A helix-borne glutamate, one turn from an arginine and beside a patch of leucine, valine and isoleucine, marked the site on an ester cyclase from Bacteroidota against which an antibody Fv was designed. All structures and binding effects were computed by structure prediction, not measured.

Target sequence: MDIASLNKTVVKRFNSAFMEKADLKVLPEIVADDFINHTAAKMVSSDVAGLIRFIEILHGGFSEIKVDIHEMIAEGDLVATRKTIHAVHTGMIFGHAPTGKAVTFSVMDFVKLRGGKYIAHWGQNNVMEVIGQL

Starting Fv: VH: EVQLVESGGGLVQPGGSLRLSCAASGFTDNINDIHWVRQAPGKGLEWVAYIYLEVGTTDYADSVKGRFTISADTSKNTAYLQMNSLRAEDTAVYYCSRRAFLGGGGLAFAYWGQGTLVTVSS VL: DIQMTQSPSSLSASVGDRVTITCRASQAIYDFLAWYQQKPGKAPKLLIYAASNLQSGVPSRFSGSGSGTDFTLTISSLQPEDFATYYCQSTFLTYTFGQGTKVEIK

Modelled complex:
């Protein structure tokens, strides 16, 4: 299996185990100690701690979280993903009491990997825009 | 108000089984995890297990893996701890606890029940 | 697994004293560290979360500091009601408690 296919498998696992299931045990296996999220939201740090804070916030405000990956392209040590995240607003988030509304977040990101582990992330998404409309 | 209510503690013989319940009510946030933390008489706190109620993600302390099983009924916001092959060292007060988003810094164990005593003795 | 080591295991101090309790993690846990107070026969009570944030309703004489592997709980002026056992806890990946520090007032 070539490096591009292995890296895509790691990104799939990040989305299914971490994003959908909040399974923190996966992080030491697929995220490097020196990981940097170059586009981290301002309320979280750019390191692994920031990833954990983000998932805690997301799962605190939303349930039934499902990630649909639409495209995934790998070249060298980079993987680019276009995905949507589907959820239901069932918890308090940024001052918004639960509404029960179904929401969709649009995400495009790049990750850089070393030895099958995330070392860098860049992304654009509409998460805060969608939350602001609640 | 926010409440966690444990039940199911009691006296049981070594090798026996017991099922604890933790019913959660009054929460307005969606952190749907329930943790079990135990404390043997005169000893410190020991984390035992957790479950995310809706997604079903679980984890266990090494000391109980293979013997304890955590499960949930999400319609009742209730977690269960099935304790099998009980040993004298499992004697403890068992607390359930739930994390809360506390702002500024993330999640911590802000909510605790009053505990239920499990005694494993002949 | 992450191990949490508290120091000291117990201490005695007078009302008004500054008390310092330390907690060391066996690996970096960033700021995923909480402090709890427990009085006999009661459930633990959260004091500090994310290493340095004071929980609502906790007196301002309590403070937390540190990140990475070394953390400190400080009581700036010990009061008679602070007579308790204090626990640190990692919440990074696992939920390990330190062994506890018993604070006794002379």

Numbering is sequential along each chain. Antibody residues are labelled heavy or light, and all others belong to the target. Each candidate was compared with the parent sequence, the best design up to that point.

## Candidate 1

Heavy Thr28Glu and heavy Asp29Thr replaced CDR-H1 residues that grazed Pro98 and Gly91/Met92, respectively. With these mutations, binding was predicted to be poorer. Heavy Glu28 remained peripheral, while heavy Thr29 hydrogen-bonded to the Thr90 backbone and packed against that loop. These added contacts did not explain the decline.

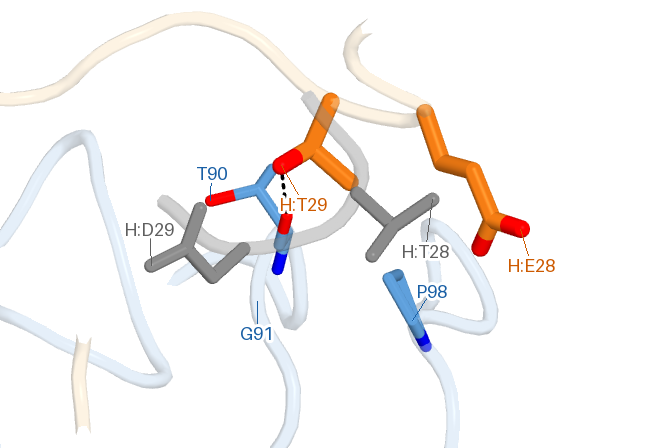
Heavy Asp29Thr and Thr28Glu near Thr90, Gly91 and Pro98, with the old binder overlaid on the new pose (old side chains gray, new orange, target blue). These views use one predicted model apiece and draw its polar contacts as dashes; the discussion ignores those that don't recur across predictions.

## Candidate 2

Heavy Leu107Tyr altered a CDR-H3 residue lying against Glu56, and light Phe92Tyr a CDR-L3 residue against Val48 and Ile52. The computed effect was an improvement, and both were carried forward. The tyrosines retained Glu56 and Ile52, respectively. Their hydroxyl-bearing rings may have suited a partly polar surface, although no new contact accounted for the gain.

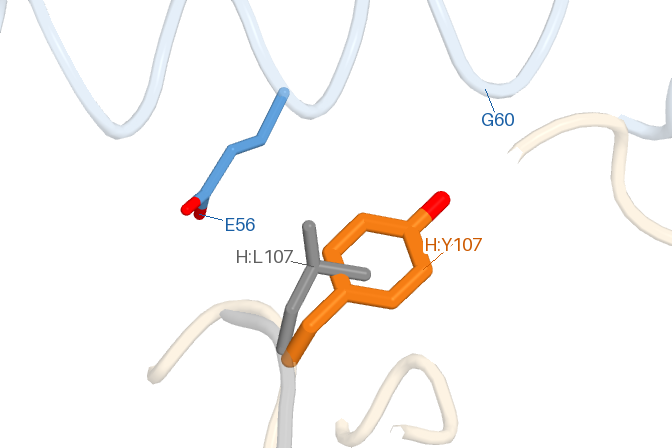
Heavy Leu107Tyr with Glu56 and Gly60.

## Candidate 3

Light Ala50Gly and light Thr94Gly removed side chains that brushed Arg53 and Lys25, respectively. The variant behaved in the model as a severely compromised binder. Light Gly50 still skimmed Arg53, and light Gly94 had no persistent contact. So little contact was lost that increased loop flexibility was a more plausible cause.

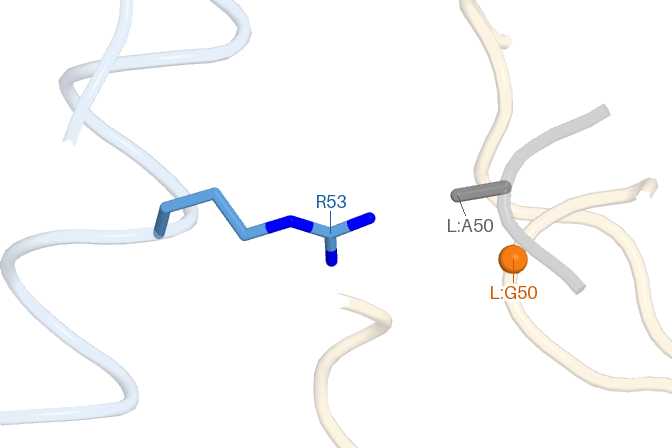
Light Ala50Gly with Arg53.

## Candidate 4

Heavy Tyr107Leu restored the original residue against Glu56, and light Thr94Ser trimmed one at the fringe of Lys25. This variant was a weaker predicted binder than the parent sequence. Heavy Leu107 still met Glu56, but light Ser94 disengaged. Heavy Arg99 also lost its salt bridge to Glu56, which may have contributed.

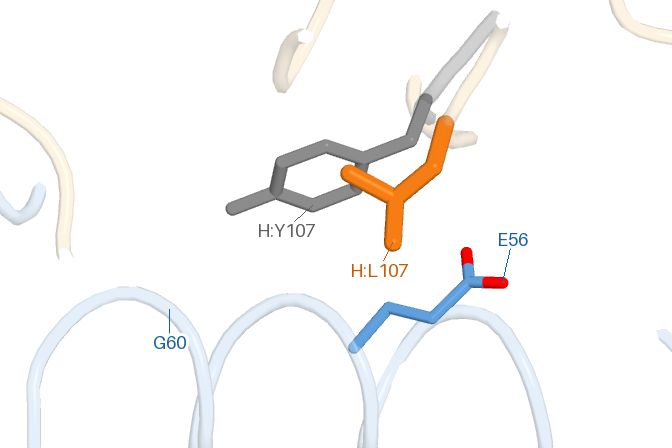
Heavy Tyr107Leu with Glu56 and Gly60.

## Candidate 5

Heavy Tyr107Arg and light Tyr30Ile replaced rings resting on Glu56 and Ala49, respectively. With both made, binding was expected to be much poorer. Heavy Arg107 formed a salt bridge with Glu56 and reached Leu24, while light Ile30 met Val48. However, the pose shifted, and Arg53 lost a hydrogen bond from the heavy Gly105 backbone and packing from light Phe32. These losses possibly outweighed the new charge pair.

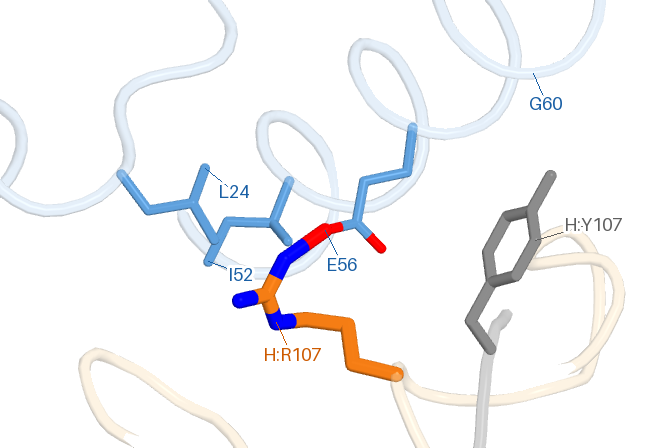
Heavy Tyr107Arg with Leu24, Ile52, Glu56 and Gly60.

## Candidate 6

Heavy Tyr50Leu, Val55Asp and Thr58Ala altered CDR-H2; of the three residues, only the valine steadily touched the target, at Lys21. The modelled effect on binding was a reduction. Heavy Asp55 paired with Lys21, and heavy Glu54 hydrogen-bonded to the Glu64 backbone. The salt bridge from heavy Arg99 to Glu56 was lost, perhaps offsetting those gains.

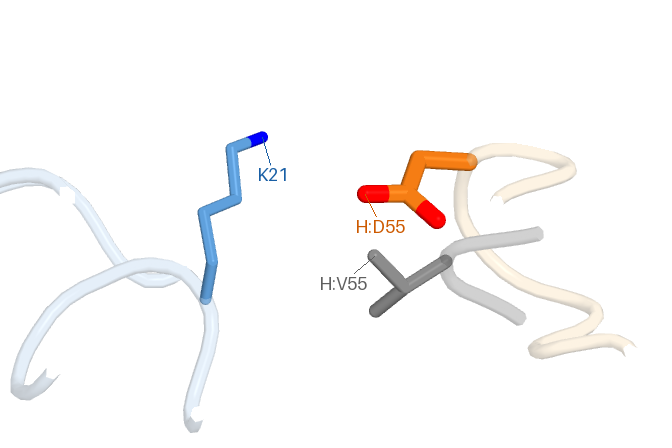
Heavy Val55Asp with Lys21.

## Candidate 7

Heavy Asn30Thr changed a residue hydrogen-bonded to Thr90 and the Phe62 backbone, and heavy Tyr107Leu the ring on Glu56. The variant behaved as a compromised binder in the prediction. Heavy Thr30 hydrogen-bonded along the backbone from His59 to Phe62, and heavy Leu107 kept Glu56. Leucine there was shared with candidate 4, making it a possible liability, though neither candidate isolated it.

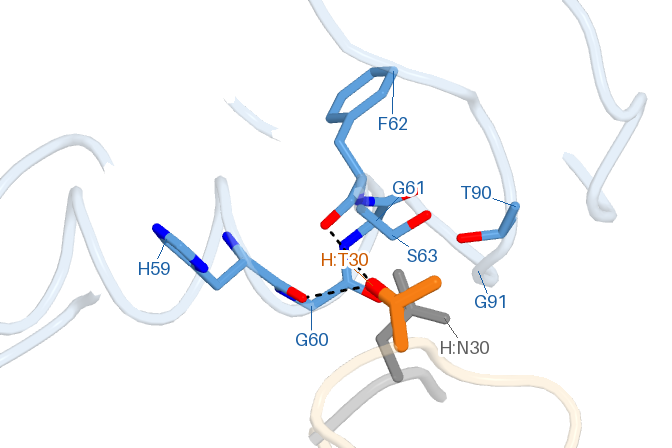
Heavy Asn30Thr with the His59–Ser63 segment, Thr90 and Gly91.

## Candidate 8

Heavy Val55Asp and heavy Tyr107Ile replaced residues packed against Lys21 and Glu56, respectively. This variant was predicted to bind far more strongly and became the parent sequence. Heavy Asp55 formed a salt bridge with Lys21, and heavy Ile107 touched both Leu24 and Glu56. The pose shifted: heavy Asn30 released Phe62 and Thr90, while heavy Tyr52 and Arg99 engaged Lys21 and heavy Tyr50 hydrogen-bonded to Asp23. Since the same aspartate had not sufficed in candidate 6, the gain may have depended on this reseating.

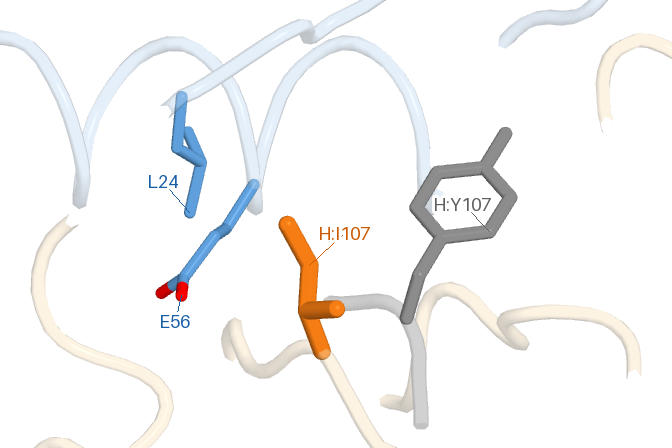
Heavy Tyr107Ile with Leu24 and Glu56, the old binder overlaid on the new pose.

## Candidate 9

Heavy Arg99Leu removed hydrogen bonds to the Lys21 and Ala22 backbone, and heavy Ile107Pro replaced the contact with Leu24 and Glu56. With these mutations, binding was expected to be far poorer. The complex could not be modelled reliably. Leucine cannot donate side-chain hydrogen bonds, and proline may have distorted CDR-H3.

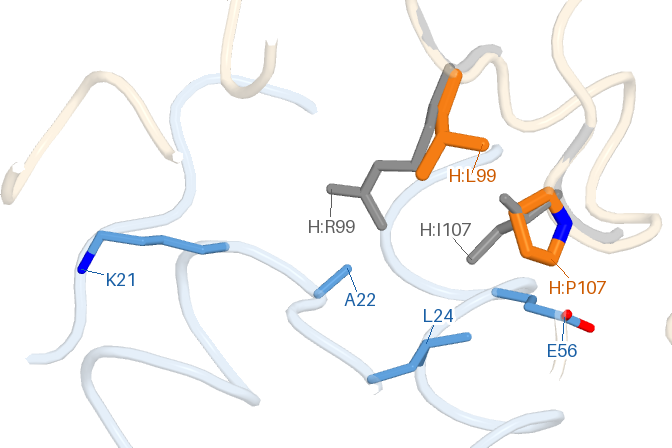
Heavy Ile107Pro and Arg99Leu, overlaid on the earlier pose, with Lys21, Ala22, Leu24 and Glu56.

## Candidate 10

Heavy Asp55Val removed the charge paired with Lys21, and light Phe32Asn a ring spanning Ala49, Ile52, Arg53 and Glu56. The computed effect was a large reduction, and no dependable pose emerged. Either loss could have been responsible, as valine is uncharged and asparagine offers little nonpolar surface to a helix face.

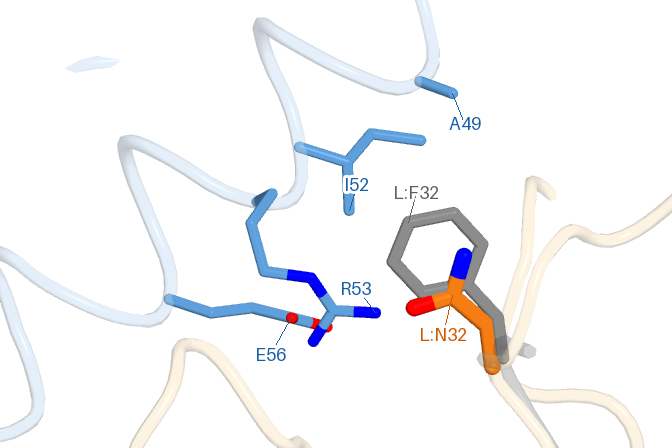
Light Phe32Asn, overlaid on the earlier pose, with Ala49, Ile52, Arg53 and Glu56.

## Candidate 11

Three heavy-chain mutations were combined: Asp29Ser at a residue grazing Ser63, Tyr50Leu at one hydrogen-bonded to Asp23, and Thr57Asp at one brushing Lys21 and Asp23. The variant behaved as an improved binder in the model, and all three were retained. Heavy Ser29 packed against Thr90, heavy Leu50 made no lasting contact, and heavy Asp57 joined heavy Asp55 in pairing with Lys21. Attraction to the lysine may have outweighed repulsion from nearby Asp23.

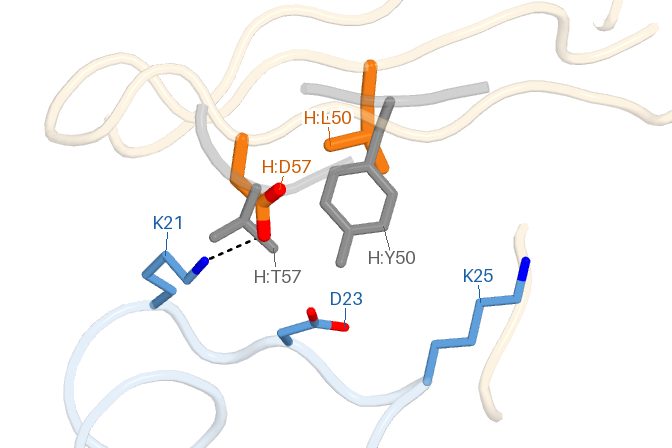
Heavy Thr57Asp and Tyr50Leu with Lys21, Asp23 and Lys25.

## Candidate 12

Heavy Ser29Asp and heavy Ile107Leu returned the residues against Thr90 and Glu56 to their starting identities. This variant was a much weaker predicted binder than the parent sequence. Heavy Asp29 only skirted Gly60 and Gly91, while heavy Leu107 retained Glu56. Heavy Tyr52 and Asp55 no longer packed against Lys21, suggesting that the changes had loosened CDR-H2 from a distance.

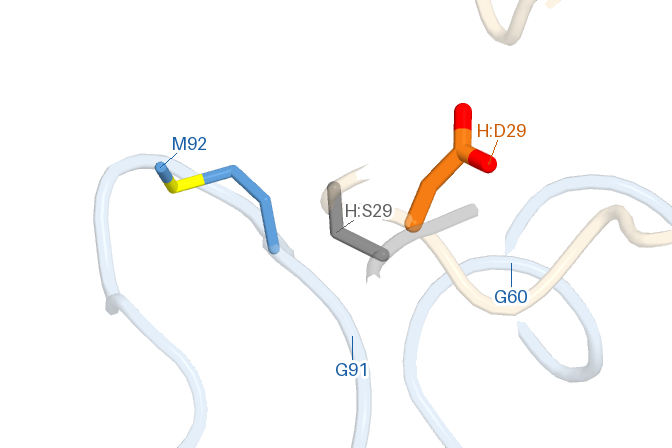
Heavy Ser29Asp with Gly60, Gly91 and Met92, the old binder overlaid on the new pose.

## Candidate 13

Heavy Asn32Glu altered a hydrogen-bond partner of His59, and light Tyr92Asp a ring lying on Ile52. With both made, binding was predicted to be markedly poorer. Heavy Glu32 lost target contact, light Asp92 sat near Glu56, and heavy Tyr52 moved from Lys21 and Asp23 to Lys25. Trading aromatic packing for like-charge repulsion probably contributed.

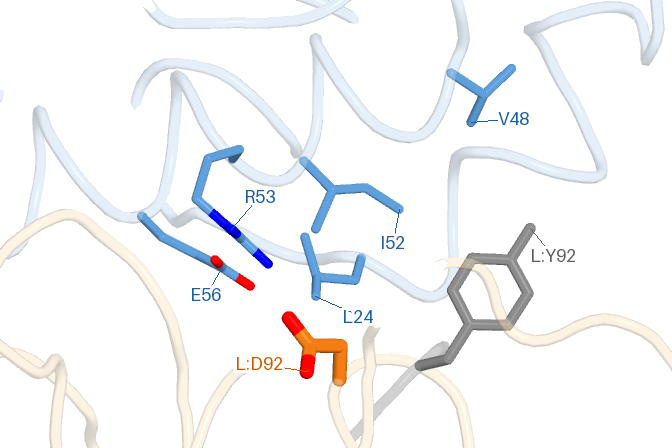
Light Tyr92Asp with Leu24, Val48, Ile52, Arg53 and Glu56.

## Candidate 14

Heavy Ser29Glu, Asp57Val and Ile107Leu replaced residues contacting Thr90, Lys21 and Glu56, respectively. The modelled effect was a steep reduction in binding. Of the new residues, only heavy Leu107 held its contact. Heavy Tyr52 and Asp55 also let go of Lys21, so the collapse of this cluster was a likely cause.

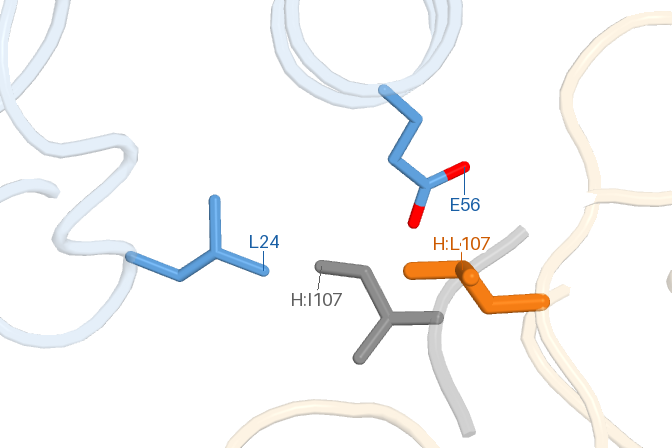
Heavy Ile107Leu with Leu24 and Glu56.

## Candidate 15

Heavy Ser29Leu changed the residue against Thr90, heavy Phe101Asp a ring contacting Ala22, Glu56 and His59, and light Leu93Val the contact with Leu24 and Pro28. The variant behaved as a badly compromised binder in the prediction, with no reliable placement. An aspartate near Glu56 may have been repelled, and the shorter valine may have fallen short of its nonpolar partners.

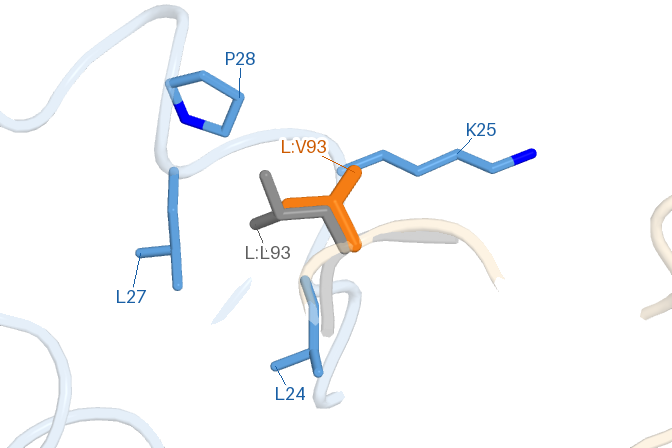
Light Leu93Val with Leu24, Lys25, Leu27 and Pro28.

## Final design and site preferences

Candidate 11 was the best overall, with a confidently modelled interface and far better predicted binding than the starting Fv. It carried heavy Asp29Ser, Tyr50Leu, Val55Asp, Thr57Asp and Leu107Ile, plus light Phe92Tyr.

Final Fv: VH: EVQLVESGGGLVQPGGSLRLSCAASGFTSNINDIHWVRQAPGKGLEWVALIYLEDGDTDYADSVKGRFTISADTSKNTAYLQMNSLRAEDTAVYYCSRRAFLGGGGIAFAYWGQGTLVTVSS VL: DIQMTQSPSSLSASVGDRVTITCRASQAIYDFLAWYQQKPGKAPKLLIYAASNLQSGVPSRFSGSGSGTDFTLTISSLQPEDFATYYCQSTYLTYTFGQGTKVEIK

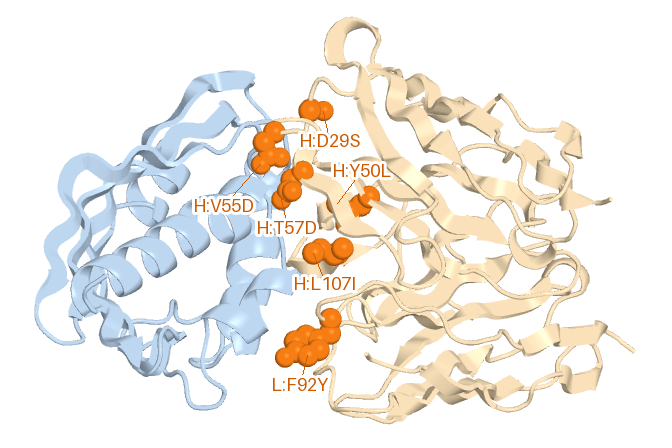
The final complex, with the target pale blue, the binder pale orange and side chains differing from the start as orange spheres.

Because mutations were never tested singly, these preferences are inferences. The predictions favored aspartates at heavy 55 and 57 and tyrosine at heavy 52 around Lys21, with heavy Arg99 donating hydrogen bonds to the adjacent target backbone. Heavy Asp59 and light Asp31 supplied further charge partners for Lys25 and Arg53.

The helix bearing Ile52 and Glu56 was best met by uncharged packing: aromatic rings at heavy 101 and light 30, 32 and 92, and isoleucine at heavy 107. Light Leu93 covered Leu24 and Pro28, while small polar residues, heavy Ser29 and Asn32, suited Thr90 and His59.

The predictions disfavored candidates with acids near Glu56 or at heavy 29 and 32, with leucine, arginine or proline at heavy 107, or with new glycines in the light-chain loops. An added salt bridge or hydrogen bond was no guarantee of better predicted binding, particularly when established contacts were lost elsewhere.